# Antibody mutations against a DUF739 domain-containing protein

The target is a DUF739 domain-containing protein from Bacillota.

Target sequence: MQIAKIKGRMTELGIKQKDVAKAWNCAEPTENQKLNGVRPIDLEEADILAMLLKFSKMEYYLFFDKEIA

Starting Fv, numbered sequentially along each chain: VH: EVQLVQSGAEVKKPGESLKISCKGSGYNFLSYFAGWVRQMPGKGLEWMGDIVPTSGTTYYSEKFKVQVTISADKSISTAYLQWSSLKASDTAMYYCARVNYYSLNPIDYWGQGTLVTVSS VL: DIVMTQTPLSLSVTPGQPASISCRSSQSLVDSDGRTALHWYLQKPGQSPQLLIYEASNRAEGVPDRFSGSGSGTDFTLKISRVEAEDVGVYYCMQALGNTSTFGQGTKVEIK

Backbone model:
Amino acid sequence: MQIAKIKGRMTELGIKQKDVAKAWNCAEPTENQKLNGVRPIDLEEADILAMLLKFSKMEYYLFFDKEIA
Amino acid sequence: EVQLVQSGAEVKKPGESLKISCKGSGYNFLSYFAGWVRQMPGKGLEWMGDIVPTSGTTYYSEKFKVQVTISADKSISTAYLQWSSLKASDTAMYYCARVNYYSLNPIDYWGQGTLVTVSS
Amino acid sequence: DIVMTQTPLSLSVTPGQPASISCRSSQSLVDSDGRTALHWYLQKPGQSPQLLIYEASNRAEGVPDRFSGSGSGTDFTLKISRVEAEDVGVYYCMQALGNTSTFGQGTKVEIK
């Protein structure tokens, strides 16, 4: 996950980590771990974040480092 | 091995509905987008749209977005392309696609195609 | 919409000779990371298309090294160093920038 680009988009849109936690329906400490790369995200969480932060289809690679074989 | 197996050929009349399917196997269906490509007889390839199978989020070509519906059933690893009212101009080969978003969205595997014939 | 233009639309090649296919986009296909959203496909007669080249220059798995892709920005080239009988078919470039994708018109390659 390219954390700096994701957080940069949050700043650009005025979206706070609490808004992400609400969208993910999780506690703020859990959201913080996921957004800092301490805890992994799944495909559904990535999709929610992409819609919230208005990432395009081409930008989906930003959430994952490698395809699963 | 990665496989995309599409439903069989269809012969329909104008105004009829149709839903064709594509089942993915040999990979994690949820880890890739699914898509559809049209090829009219004797013509080139036309991208119709892609779907994110986890959420159902869809991205359509402007040409097709009011003409078809793309959907997926993640529980059976299957993507769908659907018309509510077919036209003769819908006669074409339809390919399903596995889209690799990690590599900037190439279609890295293709289905065998479903021939749809719509005639009076 | 991004317009993709291929030249030539048809190409007749003596076996063993090189072939070159051009693809141009109406706007840059380079993303903010410097990656290029341009891919090449081959559709052999009677078959589904297959991926040849992704991100302008990377060969897909199993694609012979006689195929190479180059270019950046708006001007791209697919080269076949020595055309073989099995290389006959229609070659398509495709842009995948943003939320949509667009194929070029295709280039039919034949053996003369």
């Amino acid at each position: 996950m390219q954390i700096a680009k994701i957080k940069g988009r949050m700043t650009e849109l005025g979206i706070k980590q609490k808004d992400v936690a609400k969208a993910w329906n999780c506690a703020e400490p859990t959201e913080n771990q996921k957004l800092n790369g301490v805890r992994p995200i799944d495909l559904e969480e990535a999709d929610i974040l992409a819609m919230l932060l208005k990432f395009s289809k081409m930008e989906y690679y930003l959430f994952f480092d490698k395809e699963i074989a | 091995e990665v496989q995309l197996v599409q439903s069989g050929a269809e012969v329909k009349k104008p105004g009829e509905s149709l839903k064709i399917s594509c089942k993915g196997s040999g990979y994690n269906f949820l880890s890739y987008f699914a898509g559809w490509v049209r090829q009219m007889p004797g013509k080139g390839l036309e991208w119709m749209g892609d779907i994110v199978p986890t959420s159902g989020t869809t991205y359509y070509s402007e040409k097709f977005k009011v003409q078809v519906t793309i959907s997926a059933d993640k529980s059976i690893s299957t993507a769908y392309l659907q018309w509510s009212s077919l036209k003769a101009s819908d006669t074409a080969m339809y390919y399903c696609a596995r889209v690799n978003y990690y590599s900037l969205n190439p279609i890295d595997y293709w289905g065998q195609g479903t021939l749809v014939t719509v005639s009076s | 919409d991004i317009v993709m233009t291929q030249t030539p639309l048809s190409l007749s090649v003596t076996p063993g000779q090189p072939a070159s296919i051009s693809c141009r986009s109406s706007q840059s296909l380079v993303d903010s990371d410097g990656r290029t959203a341009l891919h090449w496909y081959l559709q052999k007669p009677g078959q589904s298309p297959q991926l040849l080249i992704y991100e302008a220059s990377n060969r897909a798995e199993g694609v012979p090294d006689r195929f190479s892709g180059s270019g950046s920005g708006t001007d791209f080239t697919l080269k076949i160093s020595r055309v073989e009988a099995e290389d006959v078919g229609v070659y398509y470039c495709m842009q995948a920038l943003g939320n949509t994708s667009t194929f070029g018109q295709g280039t039919k390659v034949e053996i003369k």

Every structure, gain, loss and neutral effect here is computed rather than measured.

## Heavy T57Y

Q: Heavy T57, in CDR-H2, grazes target M51. Is T57Y a gain-of-affinity mutation?

A: No, predicted affinity is essentially unchanged, and the starting design remains the incumbent. Tyrosine also only grazes M51, so its ring apparently adds little.

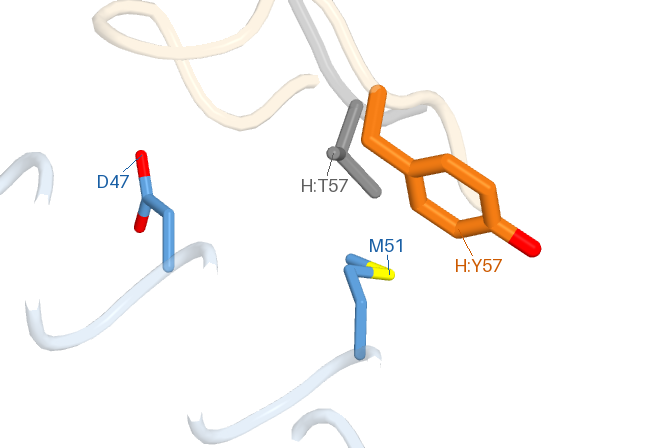
Heavy T57Y near target D47 and M51, with the old side chain gray, the new one orange and target residues blue. Here and below, any dashes link polar atoms that lie close in one sampled model; the text counts only contacts that most of the models share.

## Heavy T57W and light N99E

Q: Heavy T57 skims target M51, while light N99, in CDR-L3, touches target S56 and hydrogen-bonds to K57's backbone. After T57W and N99E, how well does this variant bind?

A: Probably less well than the incumbent, by prediction. No reliable pose emerges, and neither mutation can be blamed alone.

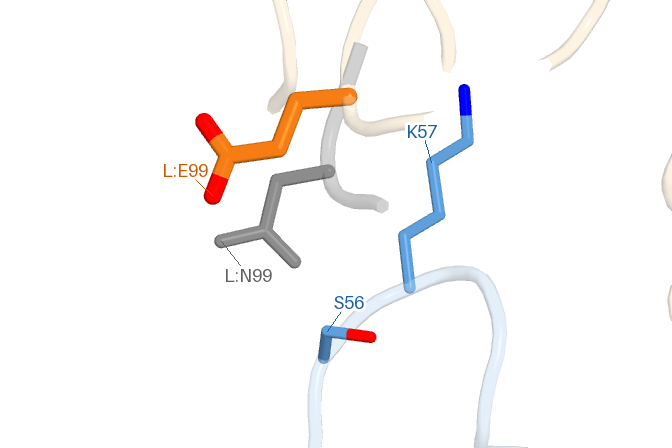
Light N99E near target S56 and K57.

## Heavy N105W

Q: Heavy N105, in CDR-H3, hydrogen-bonds to target K57's backbone. How does N105W change predicted affinity?

A: It falls sharply. The pose is uncertain, but tryptophan plausibly crowds a site suited to a small amide.

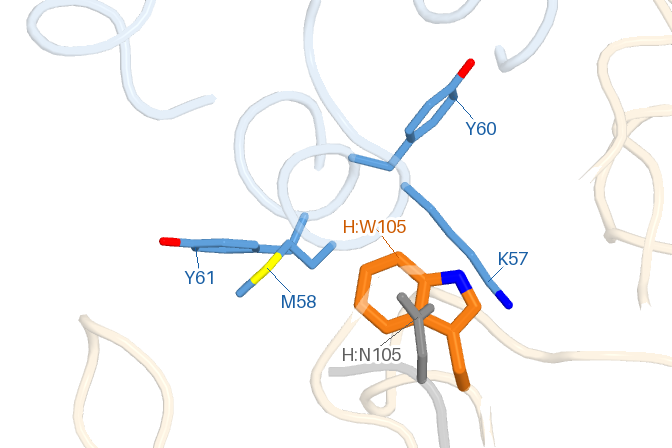
Heavy N105W near target K57, M58, Y60 and Y61.

## Light A96S and G98V

Q: In CDR-L3, light A96 brushes target M58, and light G98 bonds with it backbone to backbone. Do A96S and G98V strengthen, weaken or preserve binding?

A: They weaken it, by this prediction, leaving no dependable pose. Valine may disfavor a loop shape that glycine allows, though its effect is not isolated.

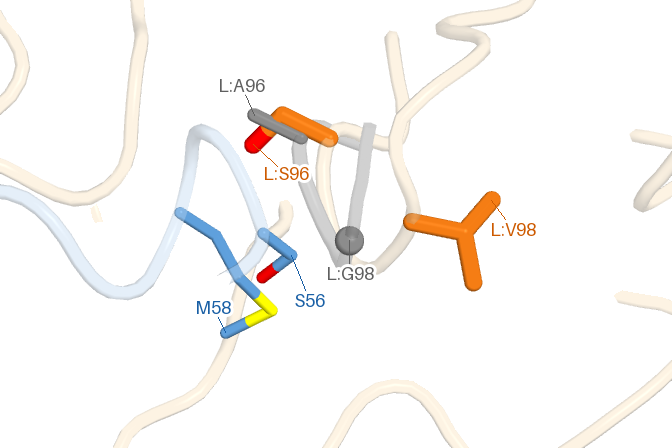
Light G98V and A96S near target S56 and M58.

## Heavy T54S

Q: Heavy T54, in CDR-H2, rests against target L43. Is T54S positive, negative or null for predicted affinity?

A: Null, most likely. Serine trades that contact for a hydrogen bond to target D47, apparently an even exchange.

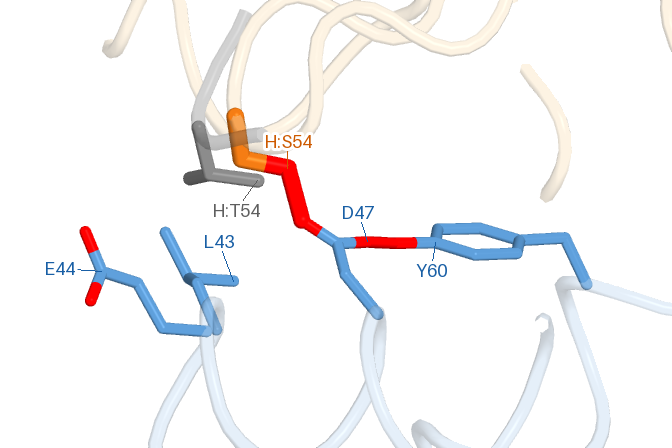
Heavy T54S near target L43, E44, D47 and Y60.

## Heavy Y101F

Q: Heavy Y101, in CDR-H3, lies against target Y60 and F64. Does Y101F gain affinity?

A: Yes, predicted affinity improves, and this variant becomes the incumbent. Phenylalanine keeps those contacts and adds target L43. Heavy V52 also gains packing with target L43 and D47, and heavy S31 with target I68. Losing the hydroxyl probably suits the ring's hydrophobic surroundings.

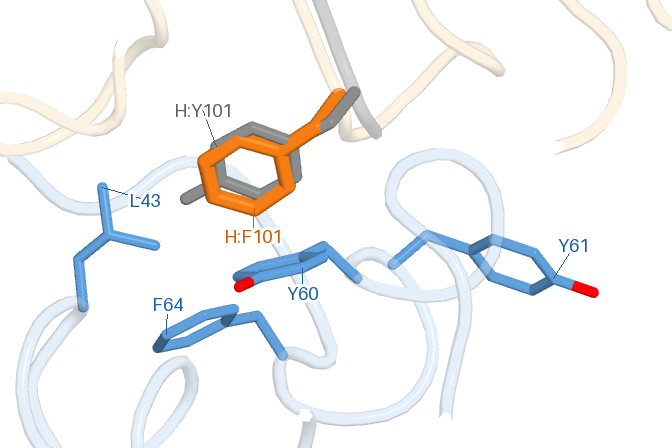
Heavy Y101F near target L43, Y60, Y61 and F64.

## Heavy D50F

Q: Heavy D50, in CDR-H2, sits against target K57 in a salt bridge. After D50F, how well does the antibody bind?

A: Far less well than before, the prediction suggests. No trustworthy pose results, but phenylalanine presumably deprives the lysine of its countercharge while adding bulk.

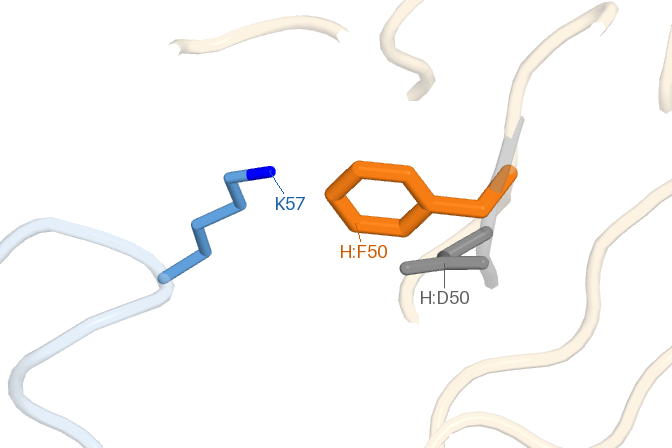
Heavy D50F near target K57.

## Heavy L30T and Y32H

Q: In CDR-H1, heavy L30 grazes target L43, while heavy Y32 packs against and hydrogen-bonds to target E67. What do L30T and Y32H do to predicted affinity?

A: It holds steady, so neither is kept. Threonine stays peripheral, and histidine loses the packing but retains the hydrogen bond, which may suffice.

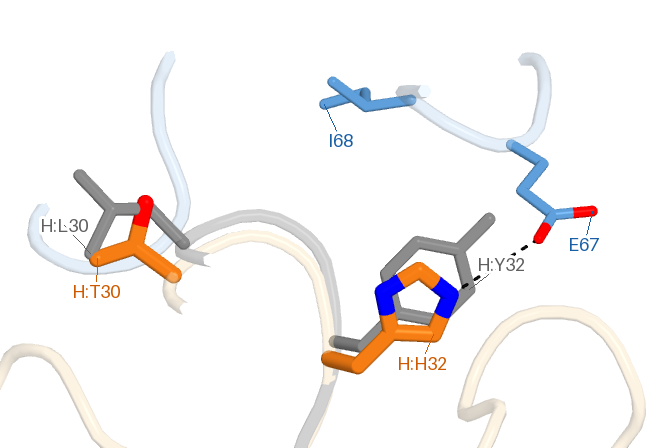
Heavy Y32H and L30T, shown with target E67 and I68.

## Heavy F33I and N105E

Q: Heavy F33, in CDR-H1, contacts target L43, K57 and Y60, and heavy N105 bonds to K57's backbone. What is your best estimate of binding after F33I and N105E?

A: Greatly weakened, by this prediction, with no reliable pose. Losing either the aromatic ring or the amide's hydrogen-bond donor could be responsible.

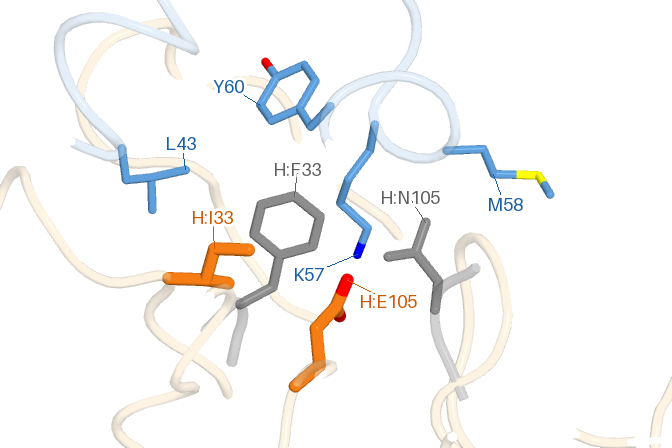
Heavy F33I and N105E near target L43, K57, M58 and Y60.

## Heavy S31F

Q: Heavy S31, in CDR-H1, touches target I68 and hydrogen-bonds to its backbone. Would you rate S31F positive, negative or null?

A: Negative for predicted affinity. Phenylalanine still touches I68 but lacks serine's bonding hydroxyl, a likely cost. Heavy Y32 also loses its packing with target E67, and heavy Y59 its bond to target Y60.

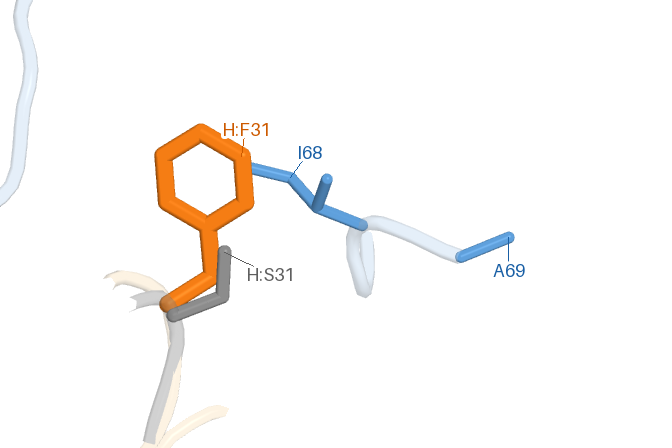
Heavy S31F near target I68 and A69.

## Heavy R98Y

Q: Heavy R98, in CDR-H3, scarcely reaches target E67. Is R98Y a gain-of-affinity mutation?

A: No, it greatly reduces predicted affinity. Tyrosine makes no consistent target contact, heavy Y32 releases target E67, and heavy S31 stops packing against target I68. Arginine may support the neighboring loops or offset repulsion between heavy D108 and target E67.

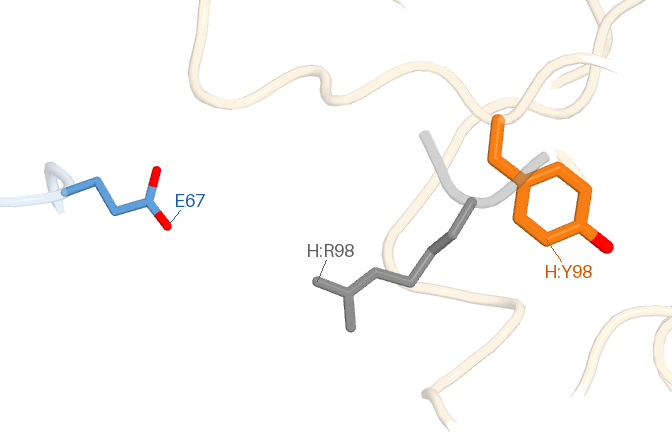
Heavy R98Y near target E67.

## Light L97Y

Q: Light L97, in CDR-L3, leans on target M58. After L97Y, how well does this variant bind?

A: Probably better, by prediction, making it the incumbent. Tyrosine still meets M58, and aromatic rings often suit methionine, which may explain the gain. Elsewhere, heavy V52 gains target Y60, and hydrogen bonding to target D47 shifts from heavy T57 to heavy T54 and S55's backbone.

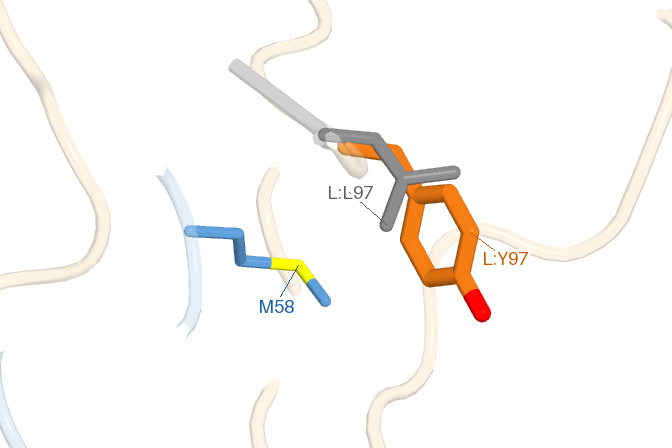
Light L97Y near target M58.

## Heavy Y102R

Q: Heavy Y102, in CDR-H3, lies along target F64, K66, E67 and I68, bonding to I68's backbone. How does predicted affinity respond to Y102R?

A: It holds steady, and the incumbent stays. Arginine merely brushes target Y61, and heavy Y32 and N100 lose their bonds to target E67. The contacts do not explain this tolerance.

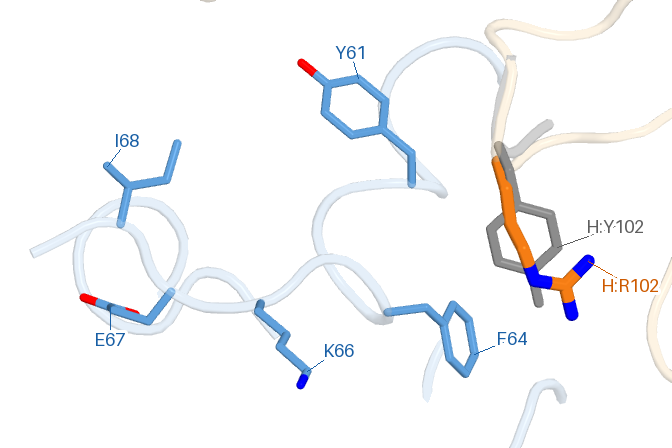
Heavy Y102R near target Y61, F64, K66, E67 and I68.

## Heavy S55R and Y59I

Q: In CDR-H2, heavy S55 touches and hydrogen-bonds to target D47, and heavy Y59 rests on target K57. Do S55R and Y59I strengthen, weaken or preserve binding?

A: They strengthen it greatly, by this prediction, and both join the incumbent. Arginine salt-bridges D47 and lies along target E44 and I48. Isoleucine keeps contact with K57, which heavy W47 and light S101 now also reach. Positive charge probably suits the acidic helix, and isoleucine may make room around K57, but their contributions cannot be separated.

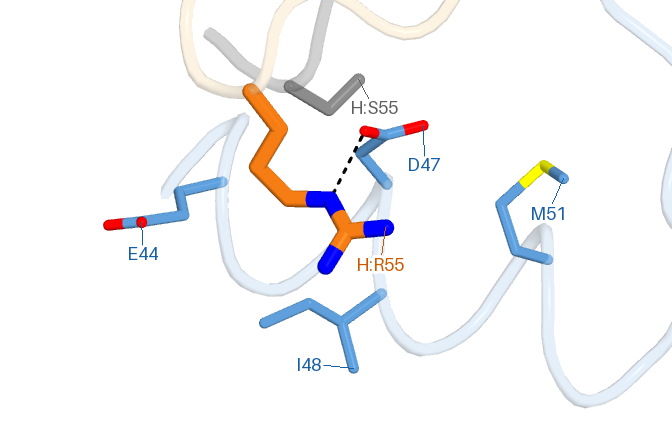
Heavy S55R near target E44, D47, I48 and M51.

## Heavy Y102L and light G98A

Q: Heavy Y102 contacts target F64, K66 and E67, and light G98 shares a backbone hydrogen bond with target M58. Are Y102L and G98A together positive, negative or null?

A: Most likely negative for predicted affinity. Leucine settles against target Y61 and F64, while alanine loses the bond and just grazes target K57. Tolerance of heavy Y102R points toward the lost glycine, without proving it responsible.

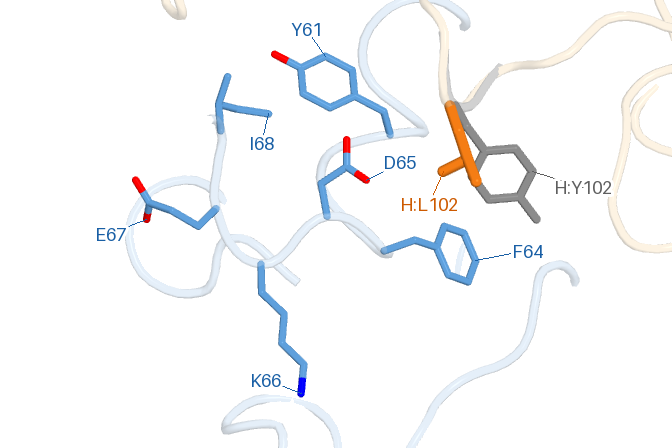
Heavy Y102L near target Y61, F64, K66 and E67.

## Light D31N

Q: Light D31, in CDR-L1, touches target M58 and hydrogen-bonds to Y61. Does D31N gain affinity?

A: No, predicted affinity is about the same, and the incumbent stands. Asparagine preserves these interactions, suggesting the charge is dispensable.

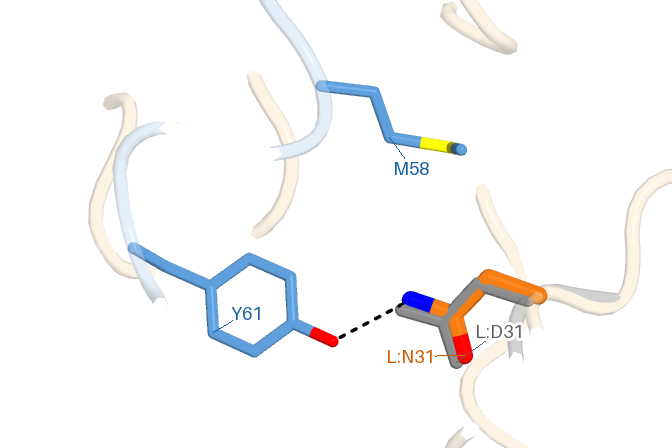
Light D31N near target M58 and Y61.

## Heavy F33W and light D33Q

Q: Heavy F33 contacts target K57 and Y60. Light D33, in CDR-L1, salt-bridges target K5 and hydrogen-bonds to Q2 and Y61. After F33W and D33Q, how well does the antibody bind?

A: Much less well, according to the prediction. Tryptophan keeps phenylalanine's partners, while glutamine only rests against Y61. The lost polar interactions may matter, as may crowding by tryptophan, since heavy W47 loses target K57.

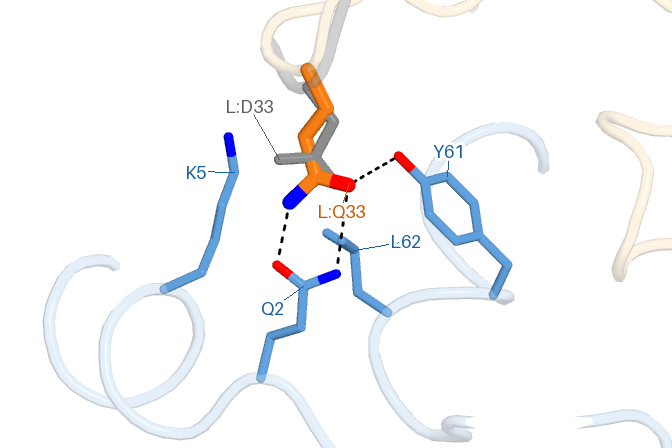
Light D33Q near target Q2, K5, Y61 and L62.

## Heavy N100K

Q: Heavy N100, in CDR-H3, hydrogen-bonds to target E67. What change in predicted affinity follows N100K?

A: Essentially none, so it is not kept. Lysine forms a salt bridge with E67, but heavy Y32 loses its hold on that residue, perhaps cancelling the benefit.

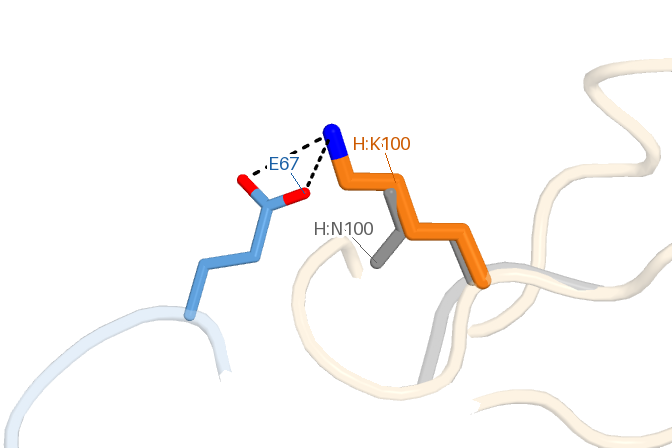
Heavy N100K near target E67.

## What this target wants

The best design carries heavy S55R, Y59I and Y101F with light L97Y, and is predicted to bind far better than the start.

Final sequence: VH: EVQLVQSGAEVKKPGESLKISCKGSGYNFLSYFAGWVRQMPGKGLEWMGDIVPTRGTTIYSEKFKVQVTISADKSISTAYLQWSSLKASDTAMYYCARVNFYSLNPIDYWGQGTLVTVSS VL: DIVMTQTPLSLSVTPGQPASISCRSSQSLVDSDGRTALHWYLQKPGQSPQLLIYEASNRAEGVPDRFSGSGSGTDFTLKISRVEAEDVGVYYCMQAYGNTSTFGQGTKVEIK

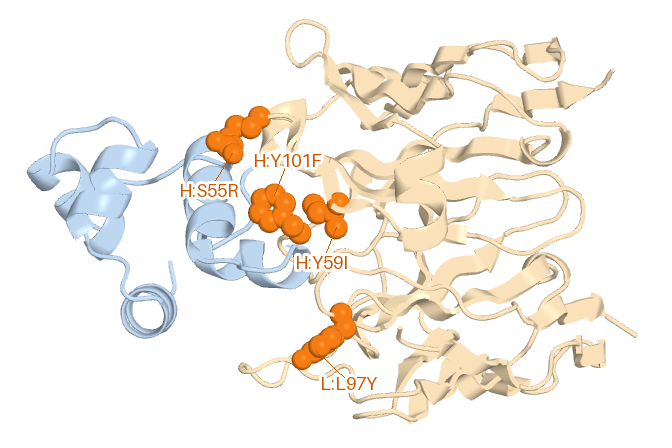
The final complex, with the target pale blue, the binder pale orange and the mutated side chains as orange spheres.

The predictions favor a nonpolar ring at heavy 101 against target L43, Y60 and F64, and tyrosine at light 97 against target M58. They also favor arginine at heavy 55, facing target E44 and D47, together with isoleucine at heavy 59.

Around target K57, they favor keeping the acid at heavy 50 and the small amide at heavy 105. Near target E67 and I68, they prefer arginine at heavy 98 and serine at heavy 31. Bulky aromatics look best avoided at all four positions. Heavy F33 and light D33, G98 and N99 also seem worth keeping, though that evidence comes from paired mutations.

Heavy 54, 57, 100 and 102 and light 31 each tolerate a replacement without predicted gain, so an extra ring or salt bridge is no guarantee of improvement.